# Minibinder mutants against a bacterial cyclase family protein

The target is a bacterial cyclase family protein: MEIYDITQELFSGRIFPGDMAPRYERVKETTKGDVCNLTVLHMCAHNGTHIDAPFHFIDGGKTVDQIDLRRVIGECTVVEHEGVLTSEDVQRIMLKGKERILLKGKTVVSFEAAQEFNHFGVLLVGNESQTVGPEDSAMQVHLELLSNEVVLLEGINLSNVPEGDYFLFAAPLNLGGADGAPCRAVLTRS

The starting binder: SERLARFWKRFRRLMELYKNDADKLIEVYESMSAQLAEMTDEPPGEVEELRQKMKALFEKTYRAVQ

Predicted complex (target, then binder):
Amino acid sequence: MEIYDITQELFSGRIFPGDMAPRYERVKETTKGDVCNLTVLHMCAHNGTHIDAPFHFIDGGKTVDQIDLRRVIGECTVVEHEGVLTSEDVQRIMLKGKERILLKGKTVVSFEAAQEFNHFGVLLVGNESQTVGPEDSAMQVHLELLSNEVVLLEGINLSNVPEGDYFLFAAPLNLGGADGAPCRAVLTRS
Amino acid sequence: SERLARFWKRFRRLMELYKNDADKLIEVYESMSAQLAEMTDEPPGEVEELRQKMKALFEKTYRAVQ
Repeated sequence: MEIYDITQELFSGRIFPGDMAPRYERVKETTKGDVCNLTVLHMCAHNGTHIDAPFHFIDGGKTVDQIDLRRVIGECTVVEHEGVLTSEDVQRIMLKGKERILLKGKTVVSFEAAQEFNHFGVLLVGNESQTVGPEDSAMQVHLELLSNEVVLLEGINLSNVPEGDYFLFAAPLNLGGADGAPCRAVLTRS
Repeated sequence: SERLARFWKRFRRLMELYKNDADKLIEVYESMSAQLAEMTDEPPGEVEELRQKMKALFEKTYRAVQ
């Protein structure tokens, strides 16, 4: 069984402009005579490799603890694409793609591509950037996907992952009431 | 099941997209029929019902392009 860890290391990972950087405090240290090492984390729910829940953009939308785990665990397809992803690109992808699509490269999901993912009933869209969509219309892309309960997996690392089909494990931390959460994203292939 | 409903939705979208391309219609139908046959964890009656719906839509669409 091949295993690919597609997760950024949190403290050296990219930070979306305006979000707080992740940091930690080692509040107990065995080298200082404590009985254990203990770390307190301070982070944004959307740091590093993370899941967006509908609540991120939608009042009354599902929170990250309410996401159906069948959307984040299962068959997926890794597809390489540089630049703007169009509706025609989505049509080509979905000819043979699984229900979860991971976009390898510097991919920008256009609004019409988001609509087309919804037409196909896709469960999850993942990309390597800290957000999905163009800088000037990322909100519209998030709203289109999240209003259809498409899970957004952002900030993944696919550099060592060939295109093809895999099994995804990307369950977020169970943070009750939160708009998103970090996850340890992993692909497997037999 | 929701998985079968999404599968049907995907099939309908592809039949509409390629409604004027006979070779593509055959490719989609054969590929998705094979994928459906691999869904051995779904209820057999629901799978057979979906297979019949897919066959009917494919035949109607294919006939229209001839």

Every structure and binding outcome below comes from computational prediction, and none has been measured.

## Helix 1 and the target surface around G97 and F120

Q: Does R10→F in the binder weaken or strengthen binding to the target?

A: It greatly weakens predicted binding. R10, on helix 1, hydrogen-bonds to the backbone of target M94 and G97, where a helix gives way to a loop. Phenylalanine has no side-chain donor for those bonds, which may be why the mutant cannot be reliably placed on the target.

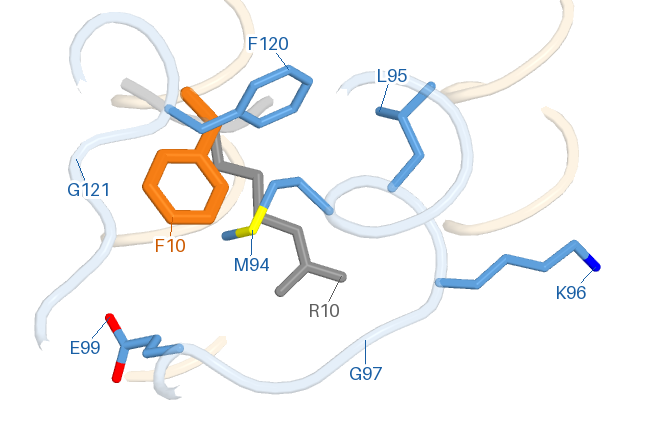
R10→F near target M94, G97 and F120, with the old side chain in gray, the new one in orange and target residues in blue. Each close-up shows one of several predicted models, with close polar atoms joined by dashes; the text goes by what most predictions agree on, which may be fewer bonds.

Q: Would the Y18→F mutant outcompete the starting design?

A: Plausibly not; they look evenly matched in the models. Y18, on helix 1, only grazes target Q91 and L95. Phenylalanine settles against L95, but neither that contact nor the missing hydroxyl seems to matter much, and Y18 stays.

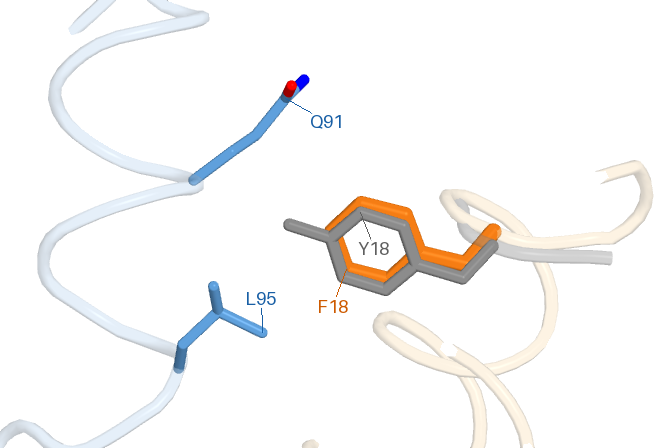
Y18→F beside target Q91 and L95.

Q: Can the R13→F mutant out-bind the starting design?

A: No, it is predicted to fall far short. R13, on helix 1, forms a salt bridge with target E116 and lies against H119 and F120. Phenylalanine offers that acidic side chain neither a charge nor a hydrogen bond, a possible reason why no dependable binding arrangement emerges.

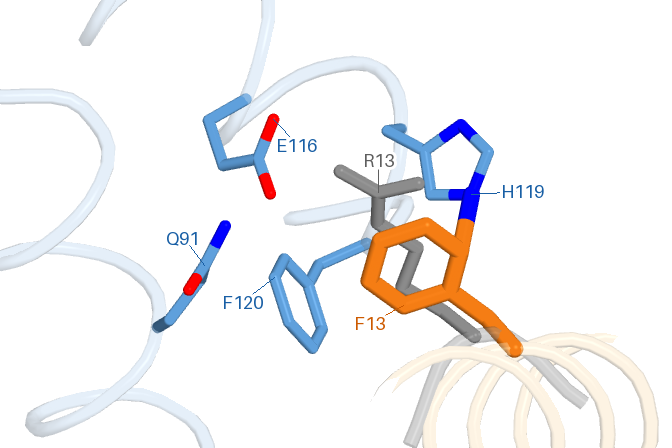
R13→F with target E116, H119 and F120.

Q: Does the L17→Y mutant bind less or more avidly than the starting design?

A: Less avidly, by prediction. L17, a helical turn beyond R13, rests against target Q91 and F120. Tyrosine may be too bulky for this spot, though the mutant's placement is too uncertain to show a particular clash.

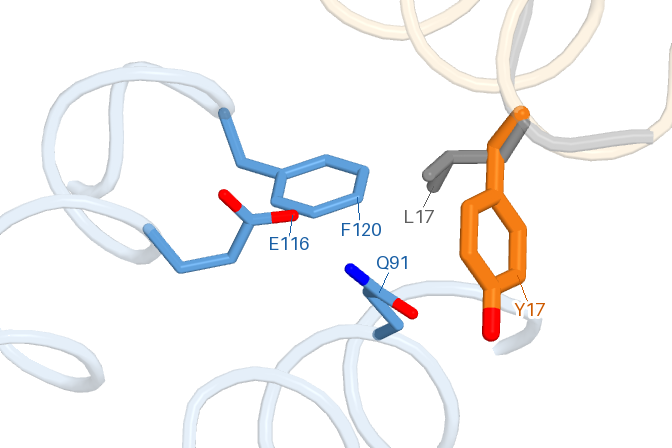
L17→Y, laid onto the earlier design's pose, with target Q91, E116 and F120.

Q: Does R10→W cost us anything in binding?

A: Yes, predicted binding drops. The models no longer settle on where the binder sits. Tryptophan has a hydrogen-bond donor, but its rigid ring is probably ill suited to reaching the backbone of target M94 and G97 as flexible arginine does.

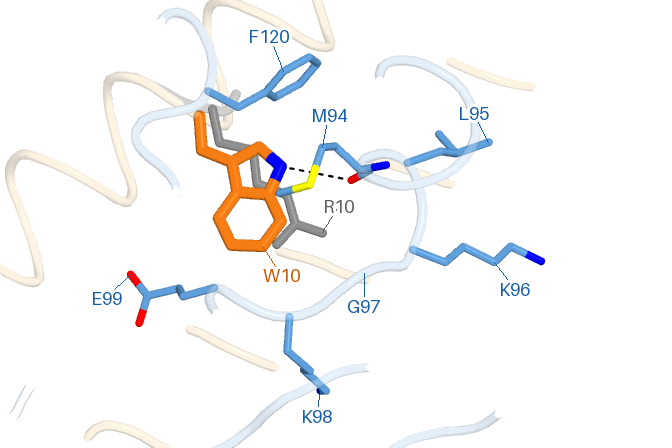
R10→W beside target M94 through E99 and F120.

Q: Does R10→V weaken or strengthen binding?

A: Neither; computed binding is steady. Valine gives up the backbone hydrogen bonds and leans on target F120, and the binder shifts. Its R13 leaves target E116 and F120 to bond with the backbone of N118 and H119, while its L14 trades target L95 for H119. The new contacts apparently offset the lost ones, and the starting design remains the best so far.

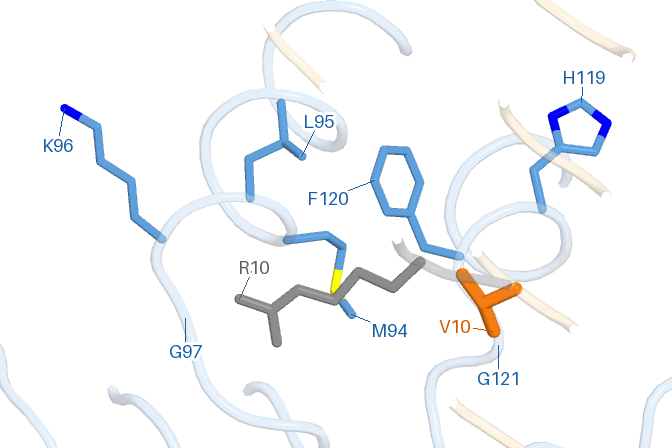
R10→V with target M94, G97, H119 and F120.

## A binder loop outside the contact surface

Q: Would the P43→D mutant outcompete the starting design?

A: Plausibly not; the prediction puts them level. Neither proline nor aspartate at this loop position keeps any lasting contact with the target, so the added charge and backbone freedom seem to go unnoticed. P43 stays.

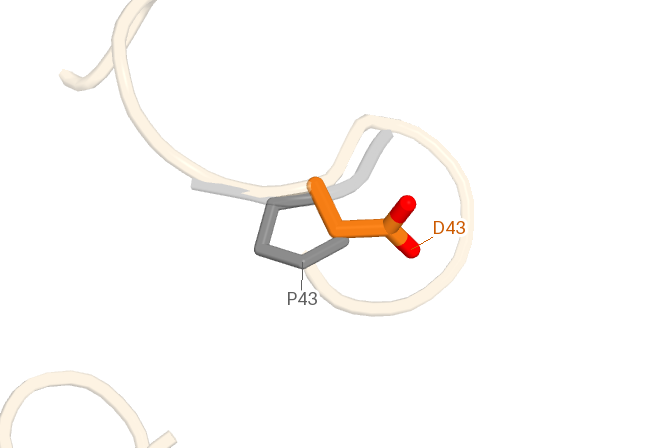
P43→D, with no target residue near enough to be drawn.

## Helix 1 opposite target G97 and Q91

Q: Can the R10→K mutant out-bind the starting design?

A: Yes, the models say it can. Lysine preserves the hydrogen bonds to the backbone of target M94 and G97 and adds contact with F120. Its amino group suits backbone carbonyls, while its slender hydrocarbon stem can lie against a ring. It thus seems to combine what arginine and valine each offer, without the bulk of the aromatics. K10 is carried forward.

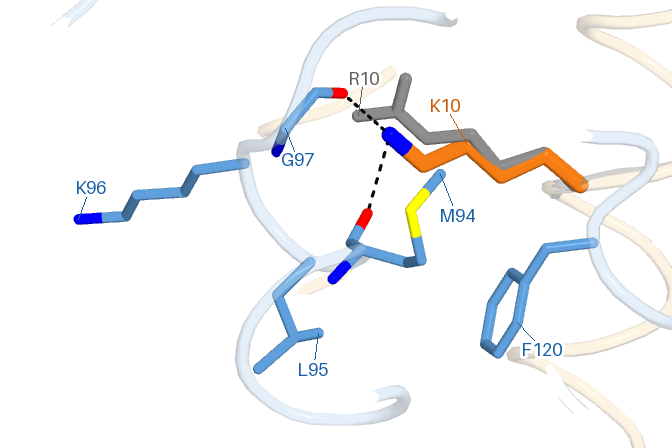
R10→K with target M94, G97 and F120.

Q: Can you tell whether the L17→I mutant binds less or more avidly than the best design so far?

A: More avidly, according to the prediction. With K10 in place, binder L17 contacts only target Q91, whereas isoleucine reaches F120 as well. The two side chains are the same size, so the gain probably reflects shape, with isoleucine branching closer to the backbone. I17 is kept alongside K10.

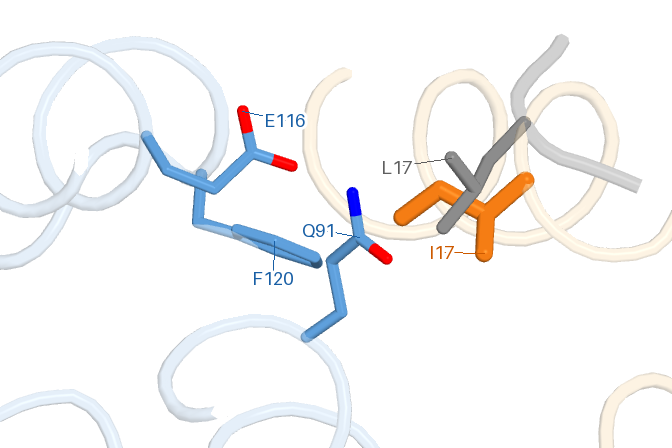
L17→I with target Q91, E116 and F120.

## Helices 1 and 2 around target L95 and E116

Q: Does R13→Q + L14→F + K24→M cost us anything in binding?

A: Yes, modelled binding is weaker. Q13 still lies against target H119 and F120 and bonds to the H119 backbone, but the E116 salt bridge is gone. On the same helix, F14 adds target Q91 and M94 to leucine's contacts with L95 and F120. On helix 2, M24 loses lysine's faint touch on target L95.

Elsewhere, binder K10, V28 and Q35 pick up target L95, while binder K9 lets go of target N118 and G121. The lost salt bridge is a reasonable suspect, but this mutant alone cannot separate the three substitutions.

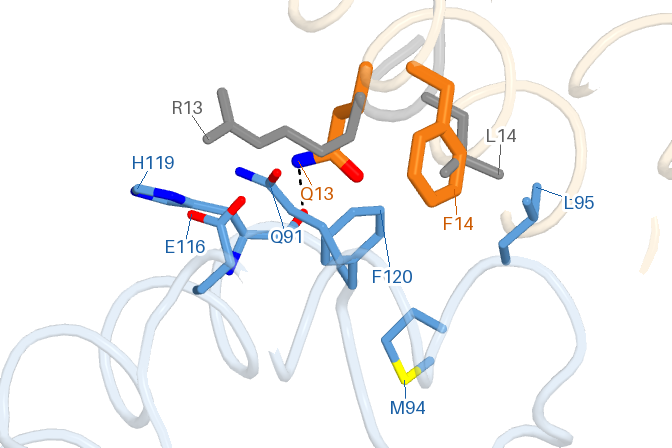
L14→F + R13→Q with target Q91, M94, L95, E116, H119 and F120.

Q: Does R13→T + Y18→W + V28→Y weaken or strengthen binding?

A: It is predicted to weaken binding sharply. Threonine is short and uncharged, so it cannot replace the salt bridge to target E116. Binder Y18 and, on helix 2, V28 only skim target L95, and larger rings there might crowd it. With no trustworthy model of this complex, the cause stays open.

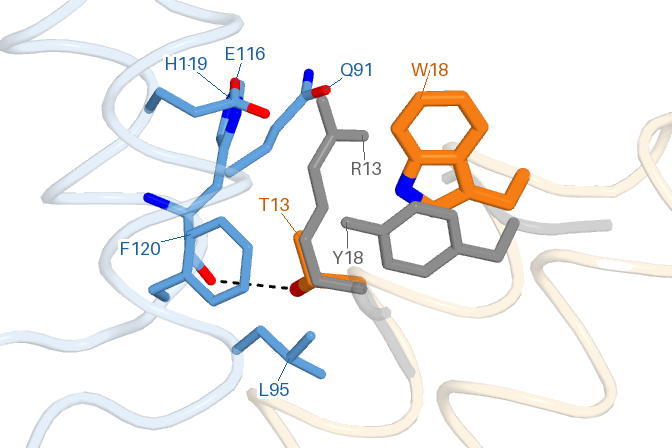
R13→T + Y18→W with target Q91, L95, E116, H119 and F120.

Q: Would the L14→Y + I17→M + Y18→D mutant outcompete the best design so far?

A: Plausibly not; their expected binding is about equal. Y14 spreads across target Q91, M94, L95 and F120 and hydrogen-bonds to the backbone of Q91 and L95. M17 keeps isoleucine's partners, and D18 makes no lasting contact.

Binder R3 gains a salt bridge to target E75, binder K10 meets target L95, and binder R13 bonds to target H119, while binder K9 again releases target N118 and G121. Gains and losses may cancel, so a richer set of contacts need not mean a better design. None of the three substitutions is kept.

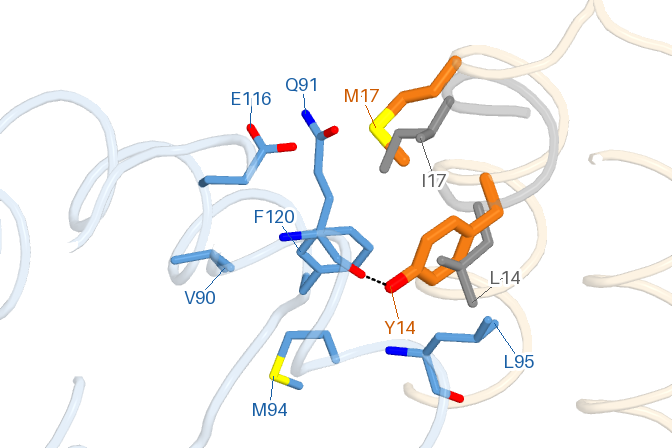
L14→Y + I17→M with target Q91, M94, L95 and F120.

Q: Can the R13→E mutant out-bind the best design so far?

A: No, it falls short in the prediction. Glutamate retains contact with target F120 but loses H119 and the salt bridge to E116, whose negative charge it now shares. Binder K9 moves from target N118 and G121 to the H119 backbone, and binder K10 and E27 gain contact with target M94 and L95, respectively. These adjustments apparently cannot make up for putting an acid near an acid.

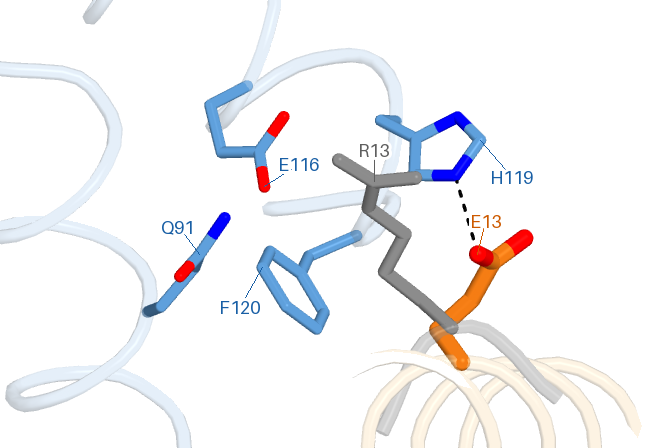
R13→E with target E116, H119 and F120.

Q: Does the E27→D mutant bind less or more avidly than the best design so far?

A: About equally avidly, as modelled. E27, on helix 2, only brushes target L95 and K96. The shorter aspartate keeps the charge but has no steady partner on the target. There seems to be little to lose here, and E27 stays.

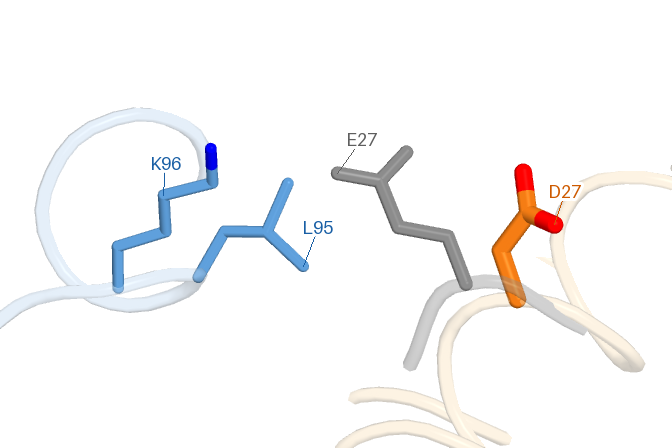
E27→D near target L95 and K96.

Q: Does L14→F on its own cost us anything in binding?

A: No, it brings a large predicted gain. Leucine touches target L95 and F120, while phenylalanine also reaches Q91 and M94. The broad ring probably covers this largely nonpolar patch more completely. Binder K10 also comes to rest on target M94 and L95, and binder R3 forms a salt bridge with target E75.

The earlier R13→Q + L14→F + K24→M mutant has the same parent, so its loss points to R13→Q, K24→M or both, masking a useful substitution. F14 joins K10 and I17.

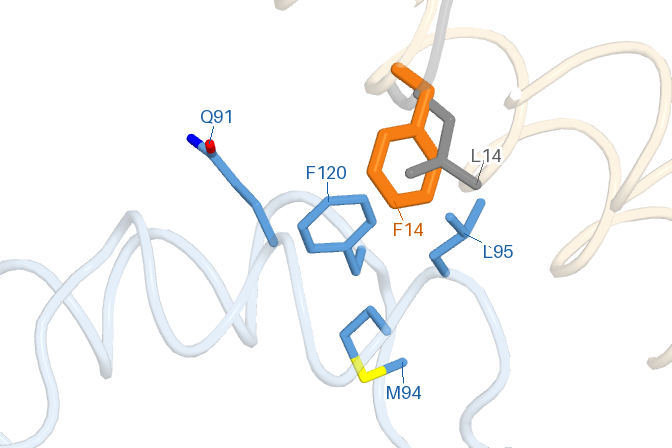
L14→F with target Q91, M94, L95 and F120.

Q: Does F14→I weaken or strengthen binding?

A: It greatly weakens computed binding. Isoleucine reaches only target L95 and F120, as leucine does. Binder K10 also loses its packing against target M94 and L95, and binder R13 loses a hydrogen bond to target H119. Being hydrophobic is apparently not enough at position 14, where the reach of the ring seems to matter. F14 stays.

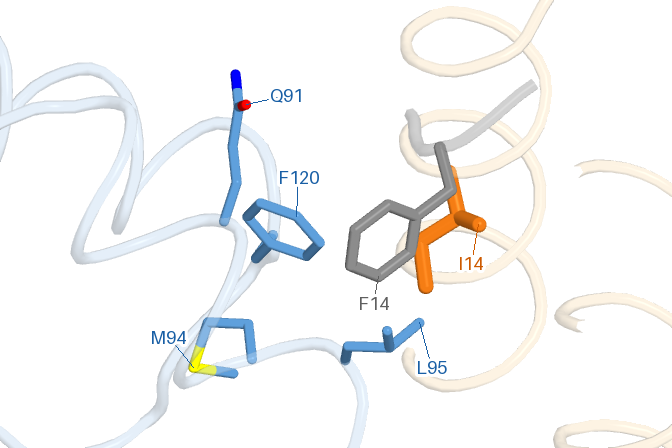
F14→I with target Q91, M94, L95 and F120.

## The contacts with target E116, Q91 and E75

Q: Would the R13→H + I17→L + S33→M mutant outcompete the best design so far?

A: Yes, the prediction suggests it would. H13 gives up arginine's salt bridge and its hydrogen bond to target H119, but it hydrogen-bonds to E116 and nestles against E116, H119 and F120. A compact polar ring may suit a site that has both an acid and aromatic side chains.

Position 17 contacts target Q91 before and after, and position 33, on helix 2, has no lasting target contact either way. Binder E27 and S31 now press against target L95. No single substitution can take the credit, but the result suggests that a salt bridge at position 13 is dispensable. All three are carried forward.

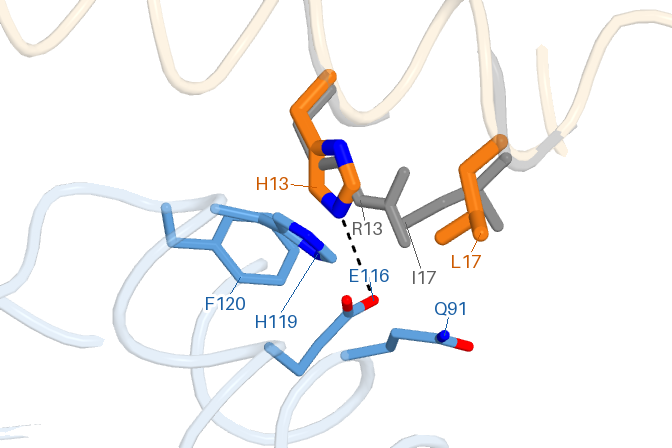
R13→H + I17→L with target Q91, E116, H119 and F120.

Q: Can the R3→G + L17→M + S31→T mutant out-bind the best design so far?

A: No, its predicted binding falls far short. Glycine removes the salt bridge between binder R3 and target E75 and may also loosen the start of helix 1. M17 still meets target Q91, and T31 still meets target L95. The contacts make R3→G the likeliest cause, although it is not tested alone and the other two could fit less well against the same partners.

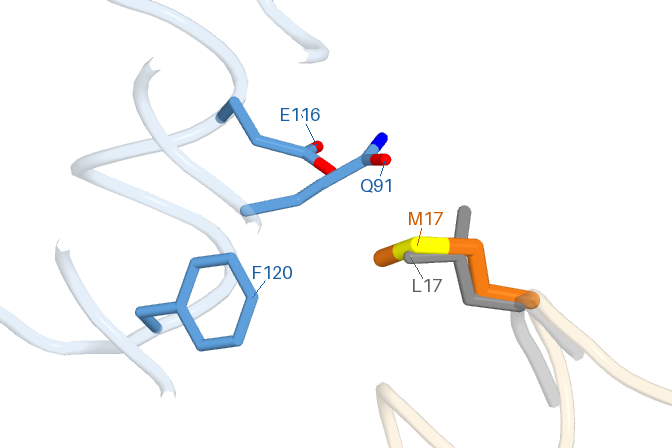
L17→M with target Q91, E116 and F120.

## The whole interface

The best design overall carries R10→K + R13→H + L14→F + S33→M, with position 17 back at leucine. Its interface is modelled with confidence, and it is predicted to bind far better than the starting design.

Its sequence: SERLARFWKKFRHFMELYKNDADKLIEVYESMMAQLAEMTDEPPGEVEELRQKMKALFEKTYRAVQ

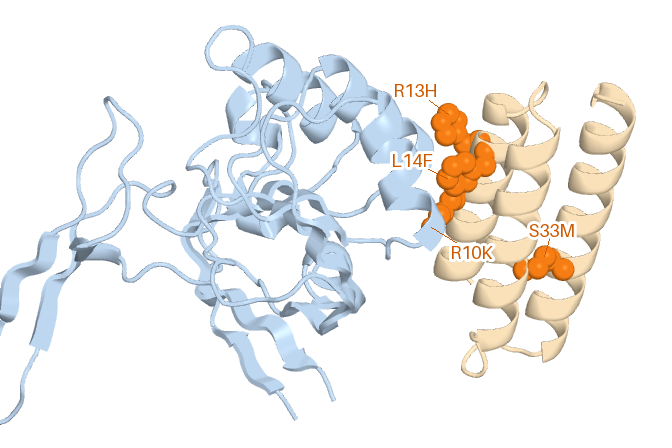
The whole final complex, with the target in pale blue, the binder in pale orange and the side chains that differ from the start as orange spheres.

The predictions favor a binder whose helix 1 presents positions 10, 13 and 14 around target F120. At 10 they prefer lysine, a slim, flexible donor to the backbone of target M94 and G97. At 14 they prefer phenylalanine, which covers target M94, L95 and F120. At 13 they favor a side chain that bonds to target E116 while lying against H119 and F120, as arginine and histidine do, though histidine is tested only in combination. Position 17 suits a medium-sized aliphatic residue, isoleucine or leucine, against target Q91.

Around this core, the favored design pairs binder R3 and R6 with target E75 and E99, and helix 2 gathers E27, V28, S31 and Q35 around target L95. Single substitutions at binder positions 18, 27 and 43 make little predicted difference. The models disfavor phenylalanine or tryptophan at 10, phenylalanine or glutamate at 13, smaller aliphatic residues at 14 and tyrosine at 17. Less certainly, since these come with other substitutions, they also argue against glutamine or threonine at 13 and glycine at 3.